# A nanobody against a bacterial universal stress protein

The starting design is a 113-residue nanobody that sits across a helix and a neighboring loop of its target, a bacterial universal stress protein. Nothing here is measured in a lab: structures and outcomes alike are computed.

Target sequence: MRNKDILWPTDFSDTAANALRYAIEMANLYHVGLRILHVVDQPIGDENYQLLIITPEELAQTMEKAAAEKMHELLAKLNSPLKIETVIRRGDAVEEILAEAESADVGMIVIASHGRSGLAHFLSTNVAEAVANKARCPVLVVK

Starting nanobody: QVQLQESGGGLVQAGGSLRLSCAASGNAFDLDTMGWYRQAPGKEREFVAAIFFLGTTRYADSVKGRFTISRDNAKNTVYLQMNSLKPEDTAVYYCASGLFPYWGQGTQVTVSS

Computed backbone of the complex, before any changes:
């Protein structure tokens, strides 16, 4: 019997949600909880950052608040008998997904792989590949 | 978009059995996970049973061993077989479809002592 939660990183996209049903089934199968992670990308110093009239810390806090609101909406709509925990991290998607997996000692990462869309977000194919290559726990990549 | 039609509720004596059905129509993605919830008067809706996308099942502790969830994918119908019914099982039973669920209108189950 496994005692380690399933980690599901989401960027709140429909593509990320495609992996959710597998994450829930794995958590149910192994009688563990579900850990939902969102990584807020582009805090201080990101290369594509536009000049703003607020400080980088104020922007990051605003982005985290917006992410928390989206996470709350997700949980309010999600109907599941599982124990669910939510986490918001700030930083590089690959680094923060791996850091959360290690710090929470998760049993498996279930992550969506985007196809060749024109819009590269933190759950792009490159992120899923890098997580699968570097993680020290099993990774289920949902295509 | 999803429509759910529960049936099979009614009055039964304690120790008896009922089988609830939920016929579902709509987007196939929204029908992948199906479940049953119940609400007794004056109480919040509570989880009863679920069948997930790959076919695994989960039950509330109060019904384990007595209730069985199953489905017929060809008919888009989920069933709840309720055995060894107790007065405490008296409630309106709701079918739920999807992880962000659509709800049915409910069917009354009354278990007399």
């Amino acid at each position: 019997m496994r005692n380690k939660d399933i980690l599901w990183p989401t960027d709140f996209s429909d593509t990320a949600a495609n992996a959710l049903r597998y994450a829930i089934e794995m958590a149910n199968l192994y009688h563990v909880g579900l850990r939902i992670l969102h990584v807020v990308d582009q805090p201080i110093g990101d290369e594509n950052y536009q000049l703003l009239i607020i400080t980088p810390e104020e922007l990051a806090q605003t982005m985290e608040k917006a992410a928390a609101e989206k996470m709350h909406e997700l949980l309010a709509k999600l109907n599941s008998p599982l124990k669910i925990e939510t986490v918001i991290r700030r930083g590089d998607a690959v680094e923060e997904i791996l850091a959360e997996a290690e710090s929470a000692d998760v049993g498996m990462i279930v992550i969506a792989s985007h196809g060749r869309s024109g819009l590269a977000h933190f759950l792009s194919t490159n992120v899923a590949e890098a997580v699968a290559n570097k993680a020290r726990c099993p990774v289920l990549v949902v295509k | 978009q999803v429509q759910l039609q529960e049936s099979g509720g009614g009055l039964v004596q304690a120790g008896g059995s009922l089988r609830l059905s939920c016929a579902a129509s709509g987007n196939a993605f929204d029908l992948d996970t199906m479940g049953w919830y119940r609400q007794a008067p004056g109480k919040e809706r509570e989880f009863v049973a679920a069948i997930f996308f790959l076919g695994t099942t989960r039950y509330a502790d109060s019904v384990k061993g007595r209730f069985t969830i199953s489905r017929d994918n060809a008919k888009n119908t989920v069933y709840l077989q309720m055995n060894s019914l107790k007065p405490e099982d008296t409630a309106v039973y709701y079918c739920a479809s999807g992880l962000f669920p659509y709800w049915g209108q409910g069917t009354q189950v009354t278990v007399s002592s």

Numbering runs sequentially along each chain and follows no antibody scheme. The binder's CDR2 lies along the target helix, hydrogen bonding to Glu25 and Asn28, while CDR1 reaches Arg21. CDR3 and several framework residues meet the target loop around Asn79 and Pro81. Each candidate is made from the parent, the best design so far, and compared with it.

## CDR2 and CDR1 along the target helix

G55D places an aspartate in CDR2, where the backbone of Gly55 hydrogen bonds to the target's Glu25. In silico, affinity declines relative to the parent. The candidate cannot be placed reliably, so its contacts are unknown. A carboxylate beside Glu25 probably brings repulsion, and the turn may need glycine's flexibility.

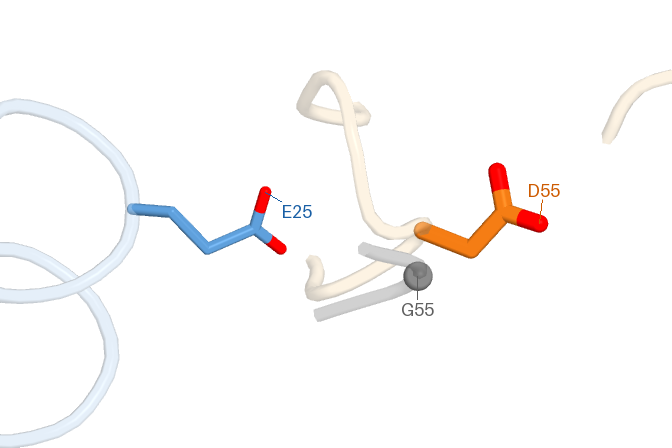
G55D near the target's Glu25, with the old side chain gray, the new one orange and target residues blue. Dashes in these pictures mark polar contacts in a single prediction; the discussion ignores those that don't recur across predictions.

T56R replaces the next binder residue, Thr56, which hydrogen bonds to the target's Glu25 and Asn28 and rests against Glu25 and Leu29. Here is what the substitution is predicted to do: it lowers affinity. No dependable pose emerges. Arginine could in principle pair with Glu25, but it is probably too long to substitute for a hydroxyl held close to the helix.

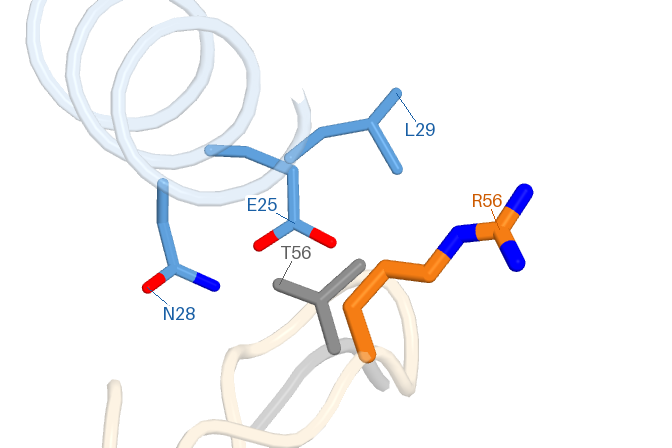
T56R with the target's Glu25, Asn28 and Leu29.

D32Q/L54F alters two loops. In CDR1, Asp32 forms a salt bridge with the target's Arg21; in CDR2, Leu54 touches Glu25 and bonds to it through the backbone. The binder carrying both is predicted to underperform the parent, and its placement is uncertain. Lost charge pairing or the bulkier ring could be responsible, and this candidate cannot separate them.

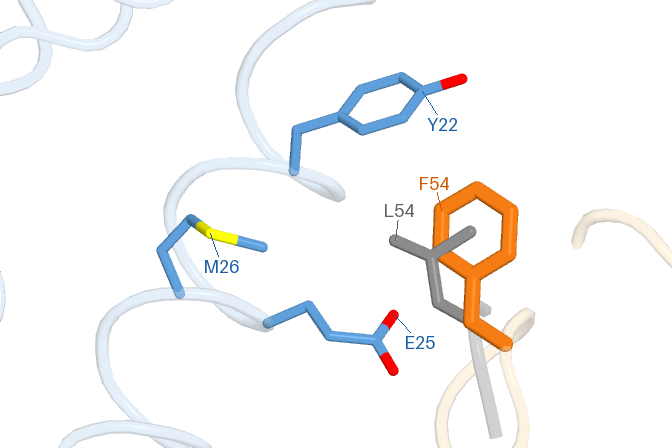
L54F, laid onto the parent's pose, with the target's Tyr22, Glu25 and Met26.

F29L shrinks Phe29, a CDR1 residue lying against the target's Arg21. Modeling suggests that the binder retains about the same affinity. Leu29 of the binder only grazes Arg21, so the ring's contact seems to contribute little. The starting design remains the parent.

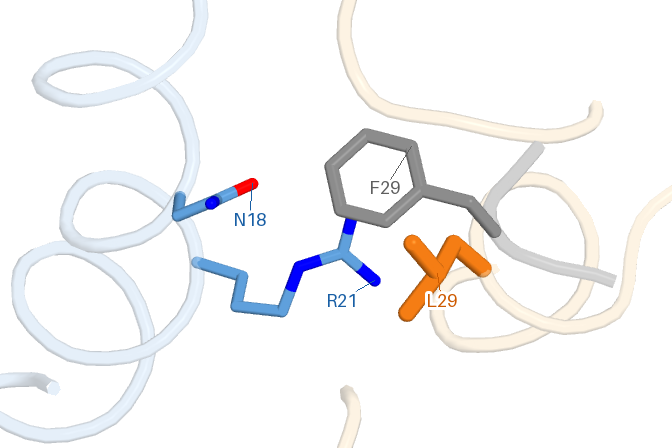
F29L with the target's Asn18 and Arg21.

## CDR3 beside the target loop

P101T changes Pro101, which leans on the target's Asn79. With it installed, the nanobody is expected to be a roughly equivalent binder. Thr101 hydrogen bonds to the backbone of the target's Lys77, and its neighbors shift: Leu99 gains the target's Leu78, Phe100 trades Leu20 and Leu74 for Asn79 and Ser80, and Arg58 loses Pro81. Gains and losses apparently cancel, and the substitution is not kept.

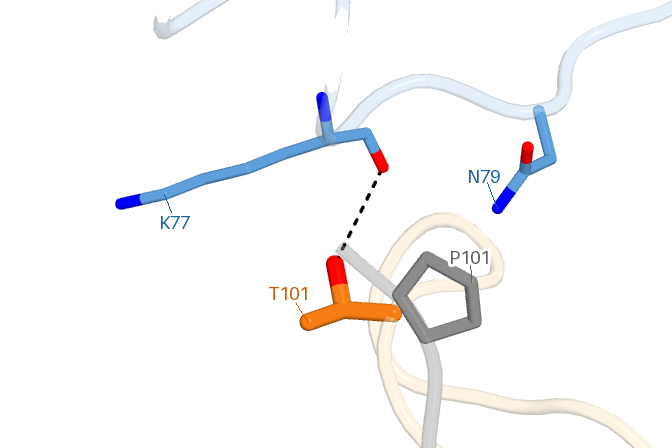
P101T with the target's Lys77 and Asn79.

## Around the target's Arg21, Glu25 and Asn28

T56Y puts an aromatic ring in place of the binder's Thr56, which bonds to Glu25 and Asn28. If the binder undergoes this change, the complex is predicted to form less readily. The modeled pose is unreliable. Tyrosine has a hydroxyl too, but carries it much farther from the backbone, probably beyond where those bonds can form.

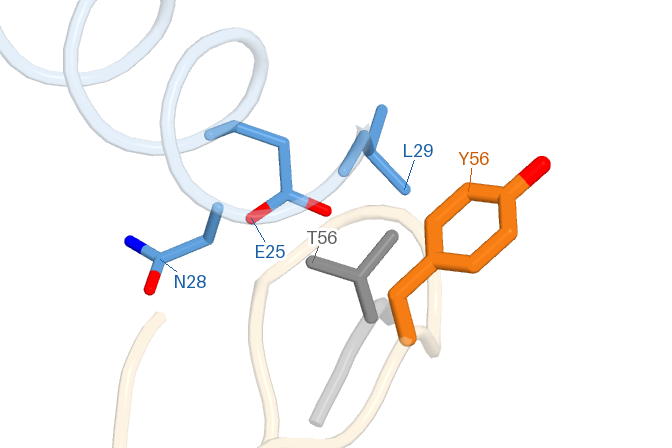
T56Y with the target's Glu25, Asn28 and Leu29.

T56K exchanges the same threonine, set against the target's Glu25, Asn28 and Leu29, for a flexible, positive side chain. Computed affinity falls below the parent's, without a settled pose. Together with arginine and tyrosine, lysine suggests that size matters more here than a charge complementary to Glu25.

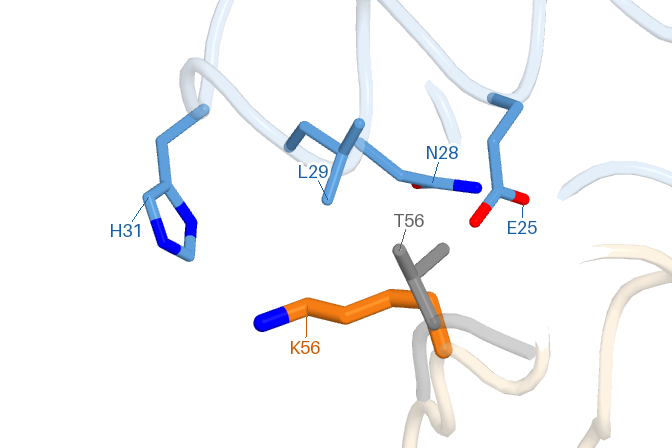
T56K with the target's Glu25, Asn28, Leu29 and His31.

F53T replaces Phe53 of CDR2, whose ring covers the target's Arg21 and Tyr22 while its backbone bonds to Glu25. The predicted effect is lower affinity, and no trustworthy arrangement appears. Threonine likely cannot supply the broad surface that a ring offers to the arginine and tyrosine.

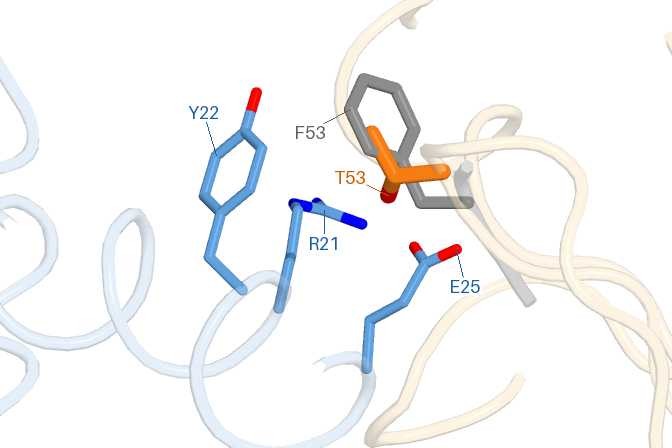
F53T with the target's Arg21, Tyr22 and Glu25.

D32P removes the binder's Asp32, the salt-bridge partner of the target's Arg21. This candidate is expected to bind less well than the parent, and its position is unresolved. Both replacements of Asp32 remove the charge and both accompany a decline, which suggests that the bridge matters, although proline may also distort CDR1.

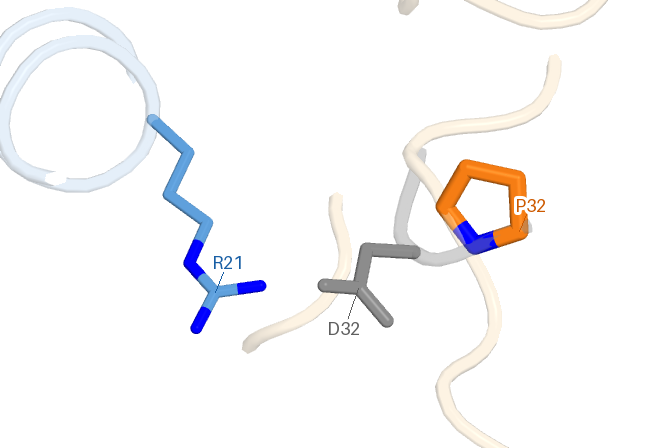
D32P, laid onto the parent's pose, with the target's Arg21.

F53Y/T56I adds a hydroxyl to the binder ring covering Arg21 and Tyr22, and removes the one at position 56 that serves Glu25 and Asn28. Modeling suggests that the binder loses affinity, with no clear pose. Isoleucine's lack of side-chain hydrogen bonding is a plausible cause, but the tyrosine may contribute. The parent is still the starting design.

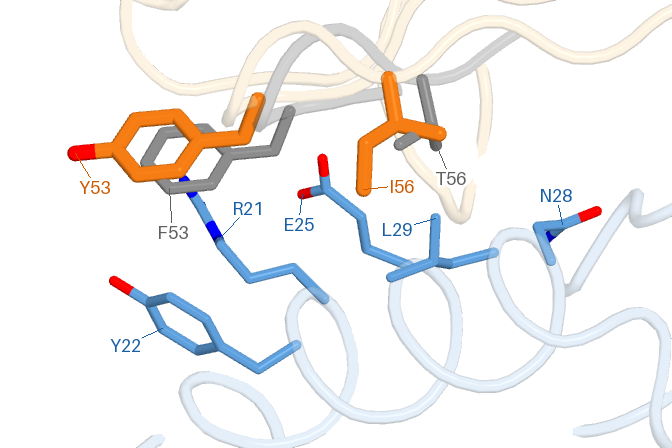
F53Y/T56I with the target's Arg21, Tyr22, Glu25, Asn28 and Leu29.

## CDR2 and CDR3 across helix and loop

T56S/G98I trims a methyl group from Thr56, at the target's Glu25, Asn28 and Leu29, and adds a side chain to Gly98, a CDR3 residue without lasting target contact. With both installed, the nanobody is predicted to be a far superior binder, and it becomes the parent.

Ser56 preserves threonine's contacts. Ile98 lies against the target's Asn79, Ser80 and Pro81 and makes a backbone-to-backbone hydrogen bond with Asn79, which Leu99 gives up. The binder's Ser97 and Phe100 gain backbone bonds to Asn79, Arg58 reaches Leu82, and Phe100 leaves Leu20 and Leu74. A closer fit of CDR3 to the target loop is the likely explanation, though neither substitution is tested alone.

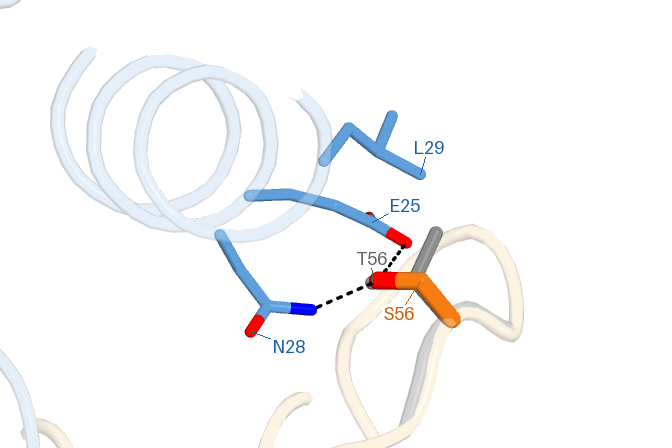
T56S with the target's Glu25, Asn28 and Leu29.

F100Y adds a hydroxyl to the CDR3 residue Phe100, whose backbone now bonds to the target's Asn79. With this change, the complex is expected to form more readily, and Tyr100 is carried forward. The backbone bond persists and no new contact appears, so the contacts do not explain the gain. A more polar ring may simply suit a partly exposed position.

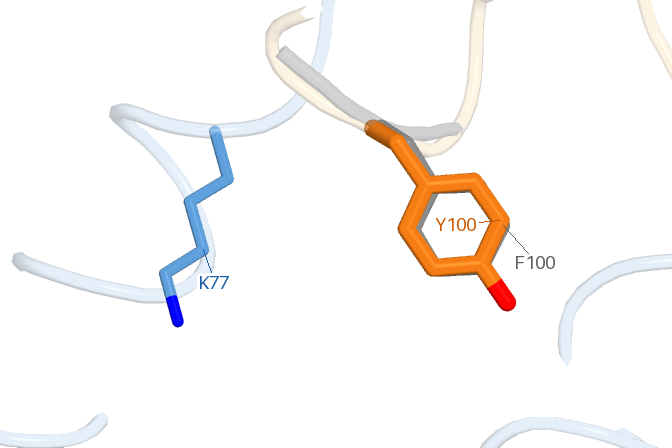
F100Y with the target's Lys77.

F52W/P101A enlarges Phe52 of CDR2, which sits against the target's Ile24, Glu25 and Asn28, and replaces Pro101, now touching Lys77. In silico, affinity drops far below the parent's, and no reliable pose is found. Because an earlier parent tolerates threonine at 101, crowding by tryptophan is the likelier cause, but this remains an inference.

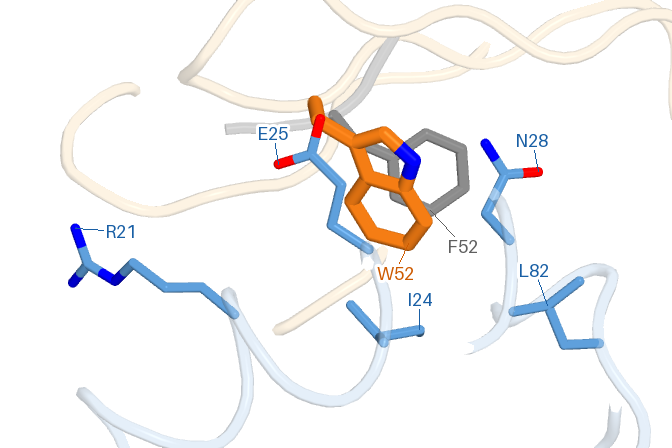
F52W, laid onto the parent's pose, with the target's Arg21, Ile24, Glu25, Asn28 and Leu82.

F52V/F53Y changes both CDR2 rings, which together cover the target's Arg21, Tyr22, Ile24, Glu25 and Asn28. The pair is predicted to lower affinity sharply, leaving the placement in doubt. Valine may leave a gap against the helix. However, Tyr53 also appears in an earlier weakened candidate and is never tested alone, so either could be responsible.

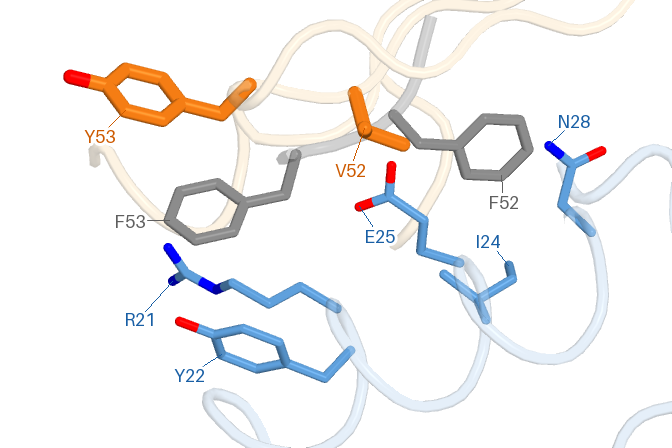
F52V/F53Y, laid onto the parent's pose, with the target's Arg21, Tyr22, Ile24, Glu25 and Asn28.

## CDR1 and the flank of CDR2

T33S shortens Thr33 of CDR1, which only brushes the target's Arg21. The binder carrying it is predicted to outperform the parent and takes its place. Ser33 makes no sustained target contact, so any benefit is probably indirect, perhaps through how the binder's loops settle.

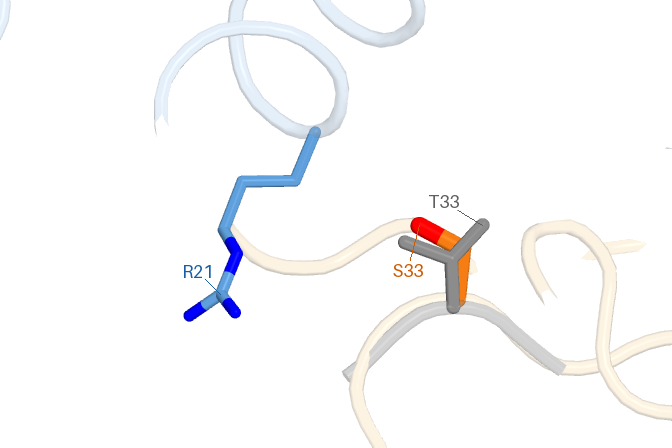
T33S with the target's Arg21.

R58N replaces Arg58 of CDR2, which hydrogen bonds to the target's Asn28 and touches Asn28, Pro81 and Leu82. Modeling suggests that affinity is roughly retained. Asn58 keeps the hydrogen bond but loses the packing, which therefore seems dispensable. The parent keeps arginine.

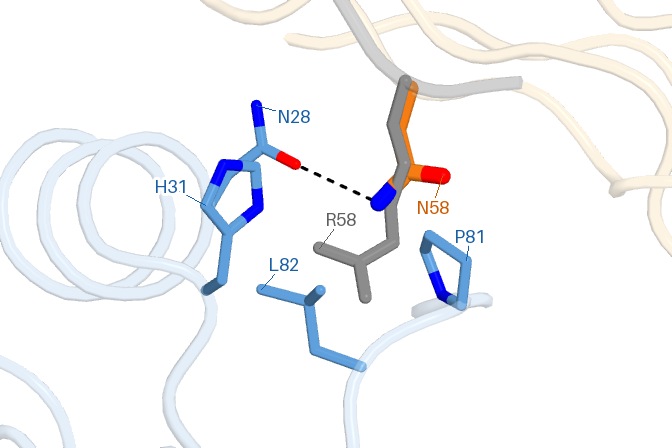
R58N with the target's Asn28, His31, Pro81 and Leu82.

A28P alters the binder's Ala28, a CDR1 residue clear of the target. With proline installed, the nanobody is expected to bind about equally well. Pro28 also stays clear, and the loop apparently accommodates it. It is not carried forward.

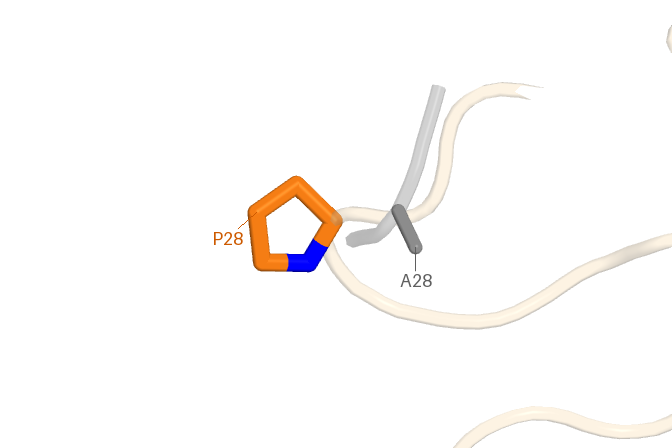
A28P, with no target residue close enough to be drawn.

L31T/R58N changes Leu31, a CDR1 residue with no persistent target contact, along with Arg58, which meets the target's Asn28, Pro81 and Leu82. The complex is predicted to form about as readily as the parent's. Thr31 stays off the target, Asn58 again keeps only the bond to Asn28, and the binder's Phe29 comes against Arg21. Both positions appear tolerant, and the parent stands.

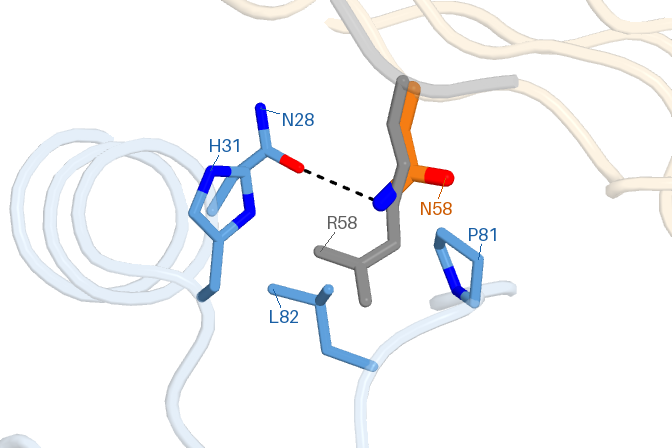
R58N with the target's Asn28, His31, Pro81 and Leu82.

## The whole interface

The best design carries T33S/T56S/G98I/F100Y. It is predicted to bind far better than the starting design, with a confidently modeled interface.

Final nanobody: QVQLQESGGGLVQAGGSLRLSCAASGNAFDLDSMGWYRQAPGKEREFVAAIFFLGSTRYADSVKGRFTISRDNAKNTVYLQMNSLKPEDTAVYYCASILYPYWGQGTQVTVSS

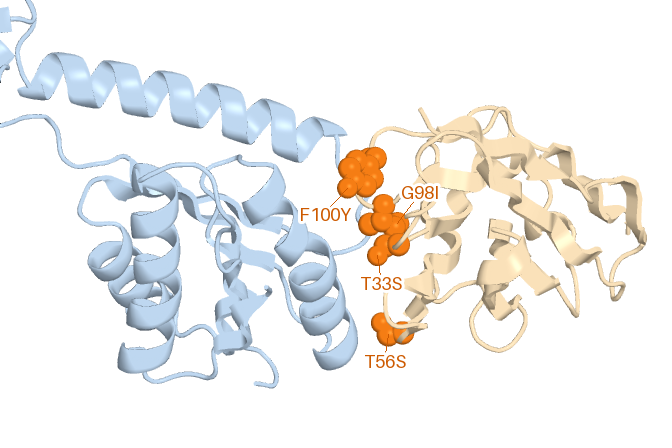
The final complex, with the target pale blue, the binder pale orange and side chains that differ from the start as orange spheres.

Along the target helix, the predictions favor a close-fitting CDR2 whose backbone from 53 to 56 bonds to Glu25. They favor glycine at binder position 55 and a small hydroxyl side chain at 56, serving Glu25 and Asn28. Phenylalanines at 52 and 53 cover the helix, and Asp32 supplies a negative partner for the target's Arg21.

At the target loop, they favor CDR3 backbone bonds to Asn79, supported by the framework's Tyr37 and Trp103, with Phe47 against Pro81. Hydrophobic Ile98 lies along this loop, though its benefit is seen only together with Ser56, and Leu99 reaches back to the helix. Tyr100 and Ser33 are each favored for reasons the contacts leave open. Binder positions 28, 29, 31, 58 and 101 each tolerate at least one alternative.

The predictions argue against an acid at 55, long or bulky side chains at 56, a small residue at 53 and loss of Asp32. Resizing Phe52 also looks risky, although that evidence comes only from paired substitutions.